Nanobody designs against archaeal ribosomal protein uL23

Target, large ribosomal subunit protein uL23 from an unclassified archaeon: MKNYDVLINPLTTEKSVRLMETENKLTFIVAKNASKKMIKDAAETLFSLKVKKVNTHNNLGKKIAVVTLHPDFNAMDVATKLGII

Starting binder, a 116-residue nanobody (VHH): QVQLVESGGGLVQPGGRLRLSCAASGFTLRILVMQWYRQSPGTERELVAAITIRGGITDYGDSVKGRFTISRDNAKTTVYLEMNSLKPEDTATYYCSARVFSRQYWGRGTQVTVSS

Predicted structure:
């Protein structure tokens, strides 16, 4: 699976934005068969940043990844530069 | 509106060189990857080269490694394909593609013909 097939859409729900602001986290819908390592590698490569950890869960039939950024990177700044917010 | 515009195609002799350009405009979300594909009549499109826009990490199809180079301009959404040591087998329509997360967008294509 290529990096650009792993991250499907960013989420910009009220909760997702709060996580950006308070916990330095970005939230994405990801491919169902994507592992945490694949998600980490895709985010680091595509966004040129470092990932501290990845948590995943299912919601309404979609796989959701919550990506915690390394402290050297600010989730709000990254989201702005990507056009997410 | 989203737009990808290819240029630089043409007719060239075997062993020659060409430089293709692709300019992207109208994207609201940041493009993550830009790619070149090619297609000859009767075949499926094949990936030629890809580059990550933020990190500059490149990937190439096996048949073009060492001969083609993908690059991007600083801070802009233009990518280039430098094609060296061209062969008749490289004759195809070359398409620019952009990836915004998993969504893929296509240009109209530019023709490259390698012939004596």
């Amino acid at each position: 699976m290529k990096n650009y097939d792993v991250l499907i859409n960013p989420l910009t729900t009220e909760k997702s934005v709060r996580l950006m602001e308070t916990e330095n986290k970005l939230t994405f819908i990801v491919a169902k068969n994507a592992s945490k390592k694949m998600i980490k590698d895709a985010a680091e490569t595509l966004f040129s940043l470092k990932v501290k950890k990845v948590n995943t869960h299912n919601n309404l039939g979609k796989k959701i990844a919550v990506v915690t950024l390394h402290p050297d990177f600010n989730a709000m700044d990254v989201a702005t530069k990507l056009g997410i917010i | 509106q989203v737009q990808l515009v290819e240029s630089g195609g043409g007719l060239v002799q075997p062993g020659g060189r060409l430089r293709l350009s692709c300019a992207a405009s109208g994207f609201t979300l940041r493009i993550l990857v830009m790619q070149w594909y090619r297609q000859s009549p009767g075949t499926e499109r094949e990936l030629v080269a890809a580059i990550t826009i933020r990190g500059g990490i490149t990937d190439y199809g096996d048949s073009v490694k060492g001969r083609f180079t993908i690059s991007r301009d600083n801070a802009k959404t233009t990518v280039y394909l430098e094609m060296n040591s061209l062969k008749p087998e490289d004759t195809a329509t070359y398409y620019c593609s952009a990836r915004v997360f998993s969504r893929q967008y296509w240009g109209r294509g530019t023709q490259v013909t390698v012939s004596s």

The site took in target Y4, D5, L46, F47, K81 and L82 in helices, I8, P10 and F28 in strands, and loop residues including L7, S48, G83 and I84. All three CDRs reached it. Residues are numbered sequentially along each chain, not by an antibody scheme. All structures and binding outcomes here were computed, not measured.

Each design was compared with the parent, the best design up to that point. Replacements were all in the binder and were carried forward only where stated.

The first design combined R30->M in CDR1 with S102->V in CDR3. R30 had rested on target L82 and hydrogen-bonded to the backbone of target K81 and L82, while S102 had touched target I8 and made a backbone hydrogen bond with target L7. Predicted binding was stronger, and this design became the parent. M30 kept only the L82 contacts, V102 added packing against target D5, and binder F101 lost touch with target I84. Extra nonpolar contact may have helped, but neither replacement could be credited alone.

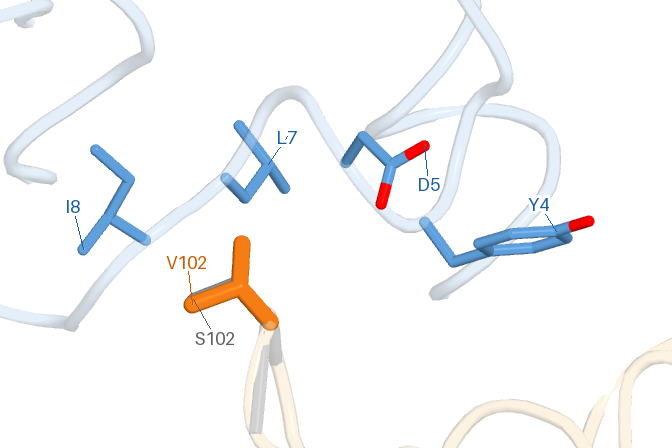
S102->V beside target Y4, D5, L7 and I8, with the old side chain gray, the new one orange and target residues blue. These views use one predicted model apiece and draw its polar contacts as dashes; only those that persist from model to model count as bonds in the text.

V33->T changed a CDR1 residue that lay against target Y4. Predicted binding weakened. T33 still touched Y4, but threonine has a hydroxyl where valine has a methyl, which probably suited the aromatic ring less well.

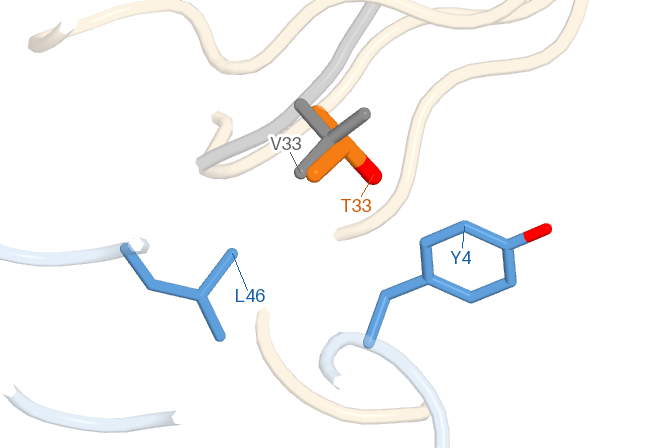
V33->T with target Y4 and L46.

R54->Y and G55->Q came together in CDR2. R54 had leaned on target F47 and hydrogen-bonded to its backbone, close to the like charge of target K81, while G55 only grazed target S48. The pair gave weaker predicted binding. Y54 met target L46, F47 and K81, and Q55 touched target T45 and S48 and hydrogen-bonded to the backbone of target E44. The added contacts did not explain the decline, and the two effects could not be separated.

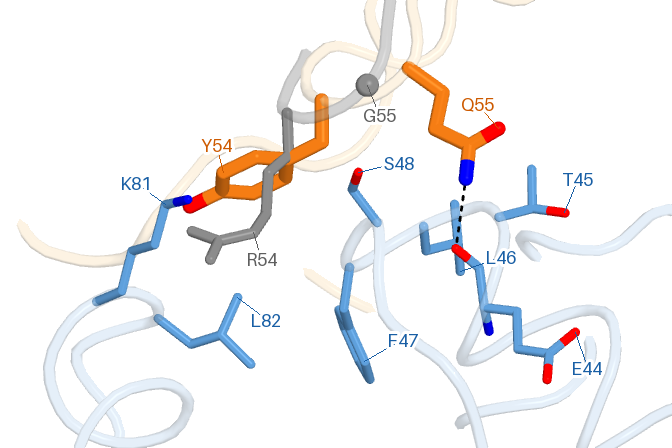
R54->Y and G55->Q with target E44, T45, L46, F47, S48, K81 and L82.

G55->P replaced the same glycine, at the edge of target S48, on its own. Predicted binding was much weaker. P55 only brushed target T45 and L46, binder R54 lost its hold on target F47, and binder L32 left target L46. Proline restricts the backbone and probably bent the loop away from its partners.

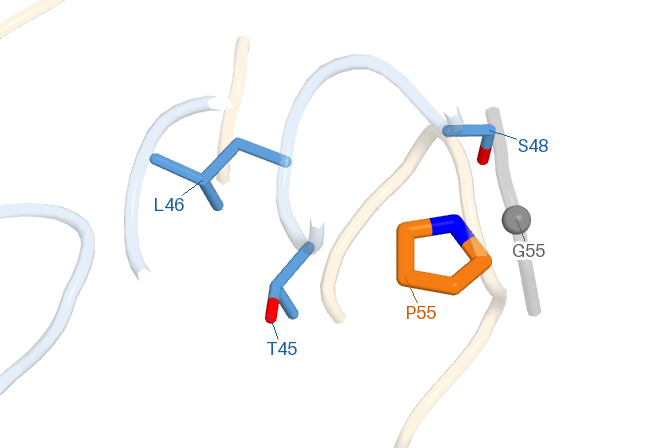
G55->P with target T45, L46 and S48.

M30->Q altered the residue that lay on target L82 and shared a backbone hydrogen bond with it. The result was stronger predicted binding, and Q30 passed into the parent. The contacts were unchanged and offered no explanation. A polar tip on a similarly slender side chain may have suited a partly exposed spot.

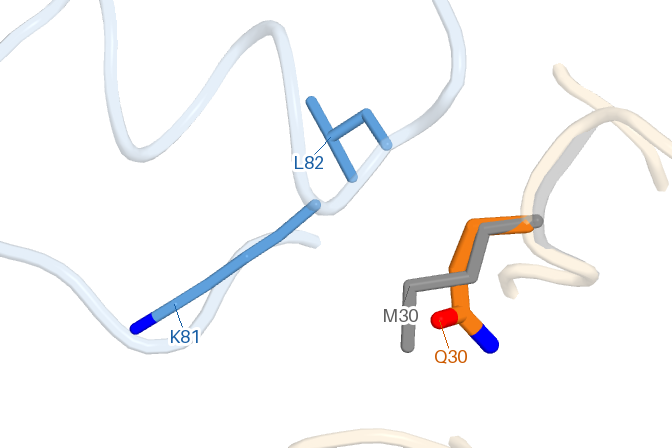
M30->Q with target K81 and L82.

V33->Q returned to the valine against target Y4. Binding was predicted to be much weaker, and the nanobody could not be placed reliably on the target. Together with the threonine result, this suggested a need for a compact, nonpolar side chain.

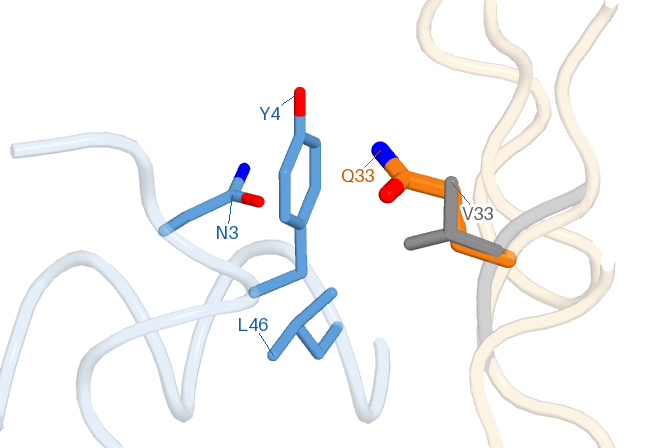
V33->Q laid onto the parent's pose, with target N3, Y4 and L46.

Q30->V replaced the glutamine that touched target L82 and bonded to its backbone. This design had weaker predicted binding. V30 kept both interactions, so the cause was unclear, though a short, branched side chain may have fitted less comfortably.

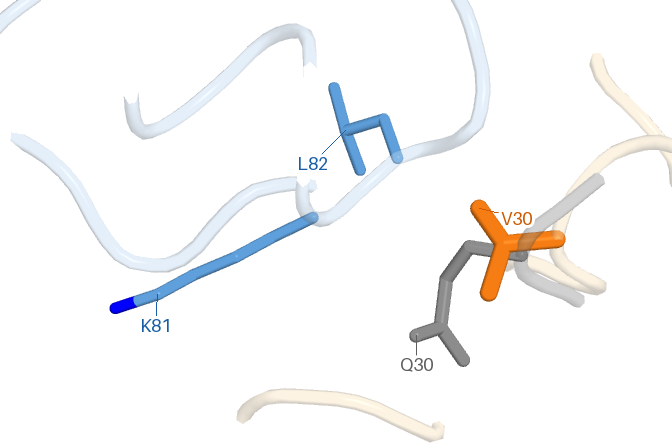
Q30->V with target K81 and L82.

Q30->H put a ring at the same position beside target L82. Predicted binding came out weaker. H30 touched target K81 and L82 and hydrogen-bonded to the K81 backbone, and binder I57 reached target T45, but the backbone bond with L82 disappeared. The stiffer side chain may have shifted the loop at a cost the new contacts did not repay.

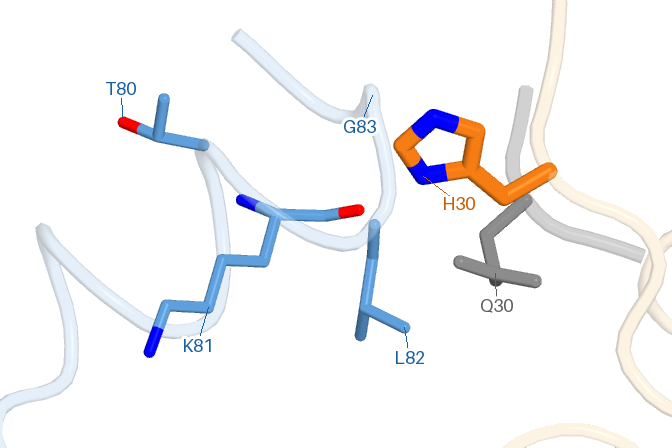
Q30->H with target T80, K81, L82 and G83.

F101->N changed the CDR3 residue nestled among target L7, I8, P10, F28 and F47. Predicted binding became far weaker, with no dependable model of the complex. A small amide probably could not stand in for an aromatic ring in such hydrophobic surroundings.

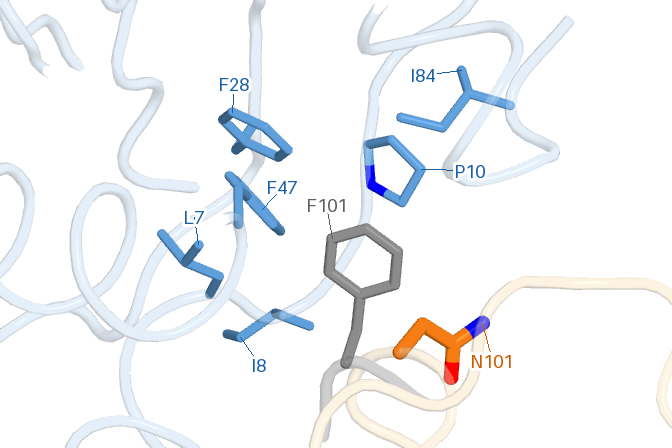
F101->N laid onto the parent's pose, with target L7, I8, P10, F28, F47 and I84.

R99->I replaced a CDR3 arginine that lay against target Y4 and formed a salt bridge with target D5. Much weaker binding was predicted, and the binder's position became uncertain. Isoleucine offered nonpolar surface but no charge to pair with D5, a likely reason for the loss.

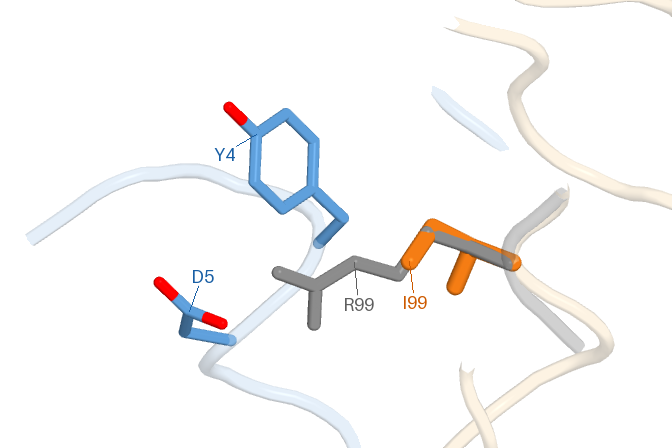
R99->I laid onto the parent's pose, with target Y4 and D5.

R99->G removed that side chain, the partner of target Y4 and D5, altogether. Predicted binding was again far weaker, and no trustworthy arrangement emerged. Glycine could supply neither the charge nor the packing, and may also have loosened CDR3.

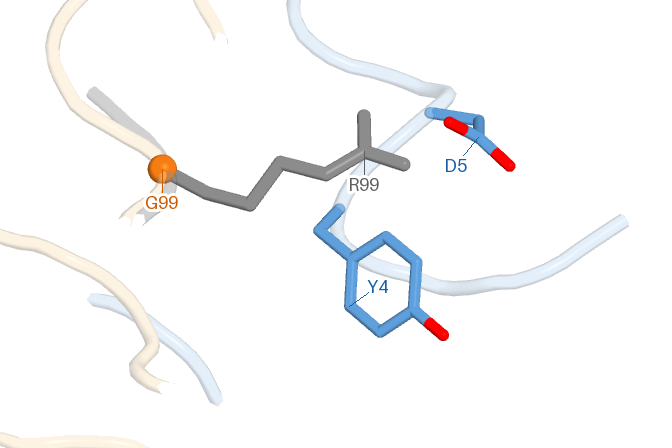
R99->G laid onto the parent's pose, with target Y4 and D5.

R54->M changed the arginine that touched target F47, hydrogen-bonded to its backbone and sat near target K81. Predicted binding was much stronger, and this design became the parent. M54 gave up the hydrogen bond and settled against target F47, K81 and L82. It probably relieved the repulsion from K81 while offering a flexible, nonpolar chain that could follow the surface.

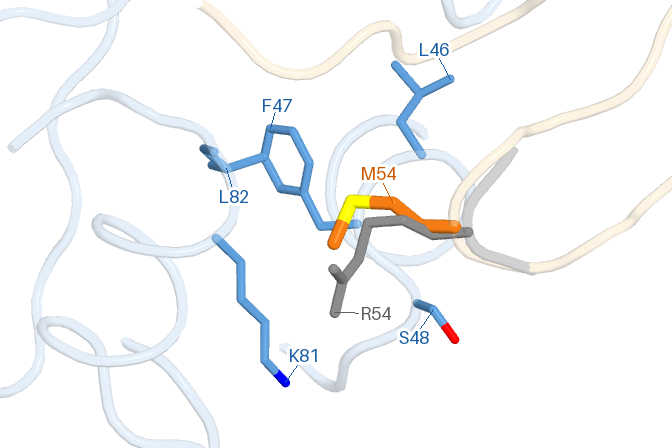
R54->M with target L46, F47, S48, K81 and L82.

R99->K exchanged one positive residue for another at target Y4 and D5. Predicted binding was weaker. K99 retained the packing and the salt bridge, so charge alone did not seem to be enough. Arginine's flat guanidinium group may have met the ring and the carboxylate better than lysine's amine.

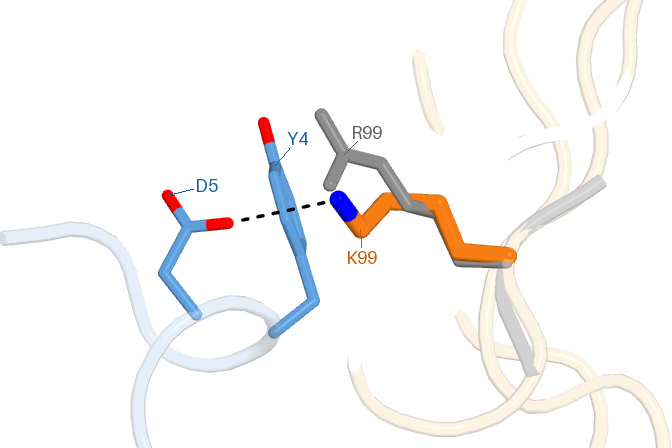
R99->K with target Y4 and D5.

L29->M involved a CDR1 leucine that by then rested on target G83 and I84. Predicted binding was essentially unchanged, and the parent kept L29. M29 touched target P10 instead, apparently trading one nonpolar contact for another of similar worth.

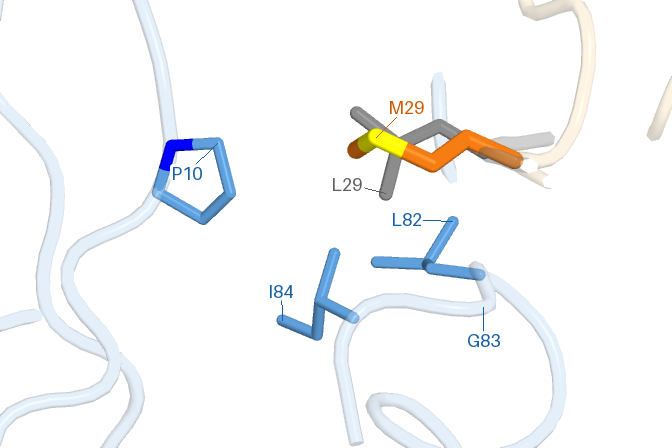
L29->M with target P10, L82, G83 and I84.

L32->I swapped the CDR1 leucine against target L46 and F47 for its isomer. The design was predicted to bind much more weakly. I32 touched the same residues, the backbone of binder G55 formed a hydrogen bond to target S48, and binder V102 lost contact with target D5. These shifts hardly explained so large a drop, but branching nearer the backbone may have disturbed a close fit.

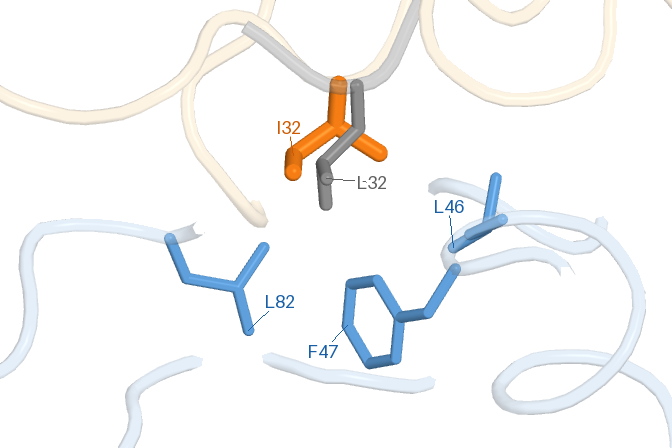
L32->I with target L46, F47 and L82.

M54->Y replaced the methionine lying on target F47, K81 and L82. Predicted binding was far weaker, although Y54 reached the same residues. Tyrosine was uncharged too, so removing arginine's charge seemed to be only part of methionine's advantage. A broad, rigid ring probably conformed less well to this patch.

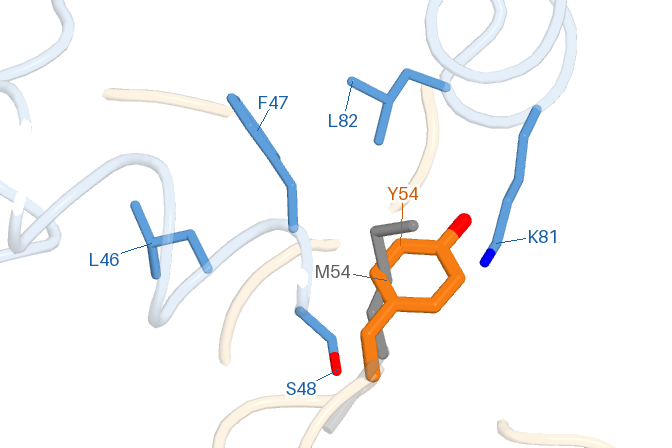
M54->Y with target L46, F47, S48, K81 and L82.

L29->F enlarged the side chain on target G83 and I84. Much weaker predicted binding followed. F29 kept those contacts, but binder Q35 lost its hydrogen bond to target Y4. The ring may have nudged the whole nanobody in a way that flexible methionine had not.

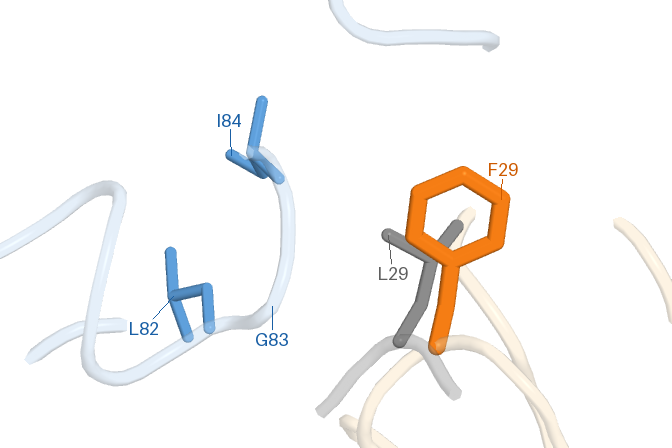
L29->F with target L82, G83 and I84.

F101->S took the ring out from among target L7, I8, P10, F28 and F47. Predicted binding proved much weaker, and the complex could not be modelled with confidence. Like asparagine, serine was probably too small and polar to cover this hydrophobic patch.

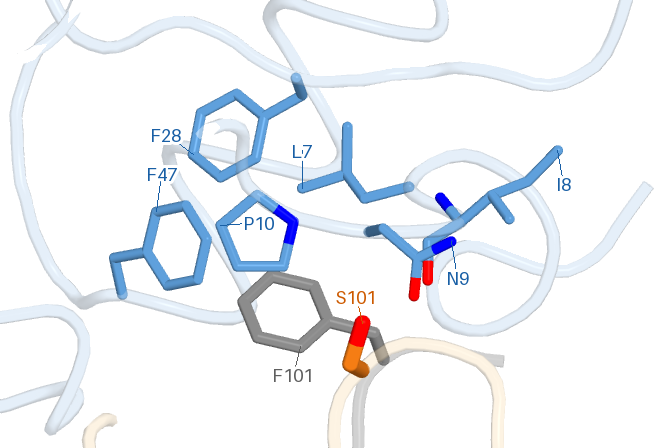
F101->S laid onto the parent's pose, with target L7, I8, N9, P10, F28 and F47.

Q30->W placed a large aromatic group where glutamine had touched target L82 and bonded to its backbone. Predicted binding was far weaker. W30 still touched L82, but the backbone bond was gone, as was the one between binder V102 and target L7, and binder L29 left target I84. The bulk probably displaced the binder at both CDR1 and CDR3.

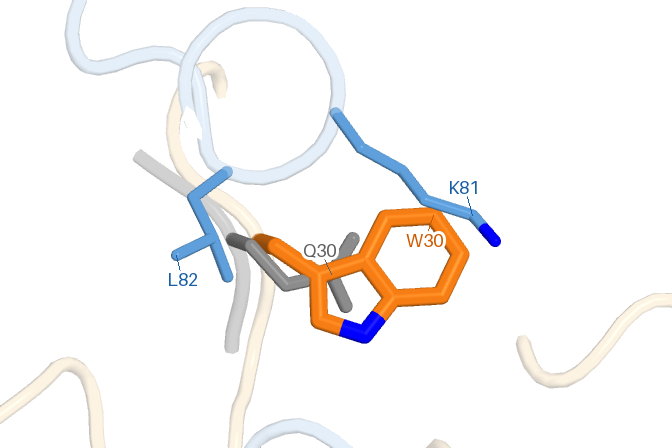
Q30->W with target K81 and L82.

The best design overall carried R30->Q, R54->M and S102->V. Its predicted binding was much stronger than that of the starting nanobody, and its interface was modelled with confidence.

Final binder: QVQLVESGGGLVQPGGRLRLSCAASGFTLQILVMQWYRQSPGTERELVAAITIMGGITDYGDSVKGRFTISRDNAKTTVYLEMNSLKPEDTATYYCSARVFVRQYWGRGTQVTVSS

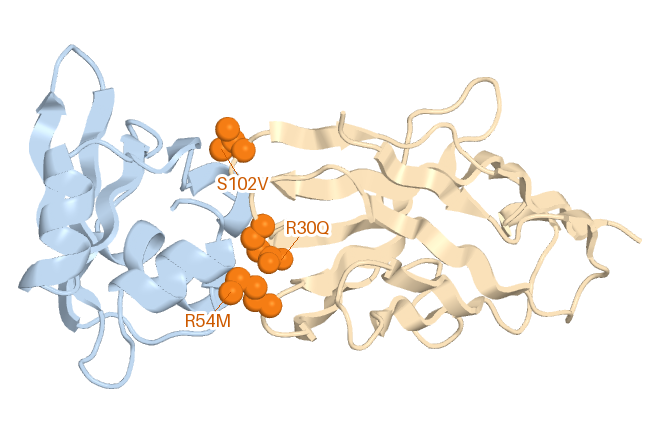
The whole final complex, with the target pale blue, the binder pale orange and the side chains that differ from the start as orange spheres.

The predictions favored a binder that covered the target's hydrophobic surface with closely fitting side chains. Binder F101 supplied a large nonpolar ring for target L7, I8, P10, F28 and F47, and binder R99 served target Y4 and D5 better than lysine and far better than the uncharged residues tried. Target L46 and F47 preferred leucine to isoleucine at binder position 32, and target Y4 preferred a compact, nonpolar valine at 33. Beside target F47, K81 and L82, position 54 did best with neutral, flexible methionine. Glutamine was favored at 30, with its backbone bonded to target L82, while 29 accepted leucine or methionine. Binder V102 and Q35 held target L7 and Y4 by hydrogen bonds, though neither was tested alone.

The predictions argued against polar residues at binder positions 33 and 101, loss of the charge at 99, arginine or tyrosine at 54, proline at 55, and rings at 29 or 30. Shape seemed to matter as much as which residues touched, since several designs kept or added contacts and still had weaker predicted binding.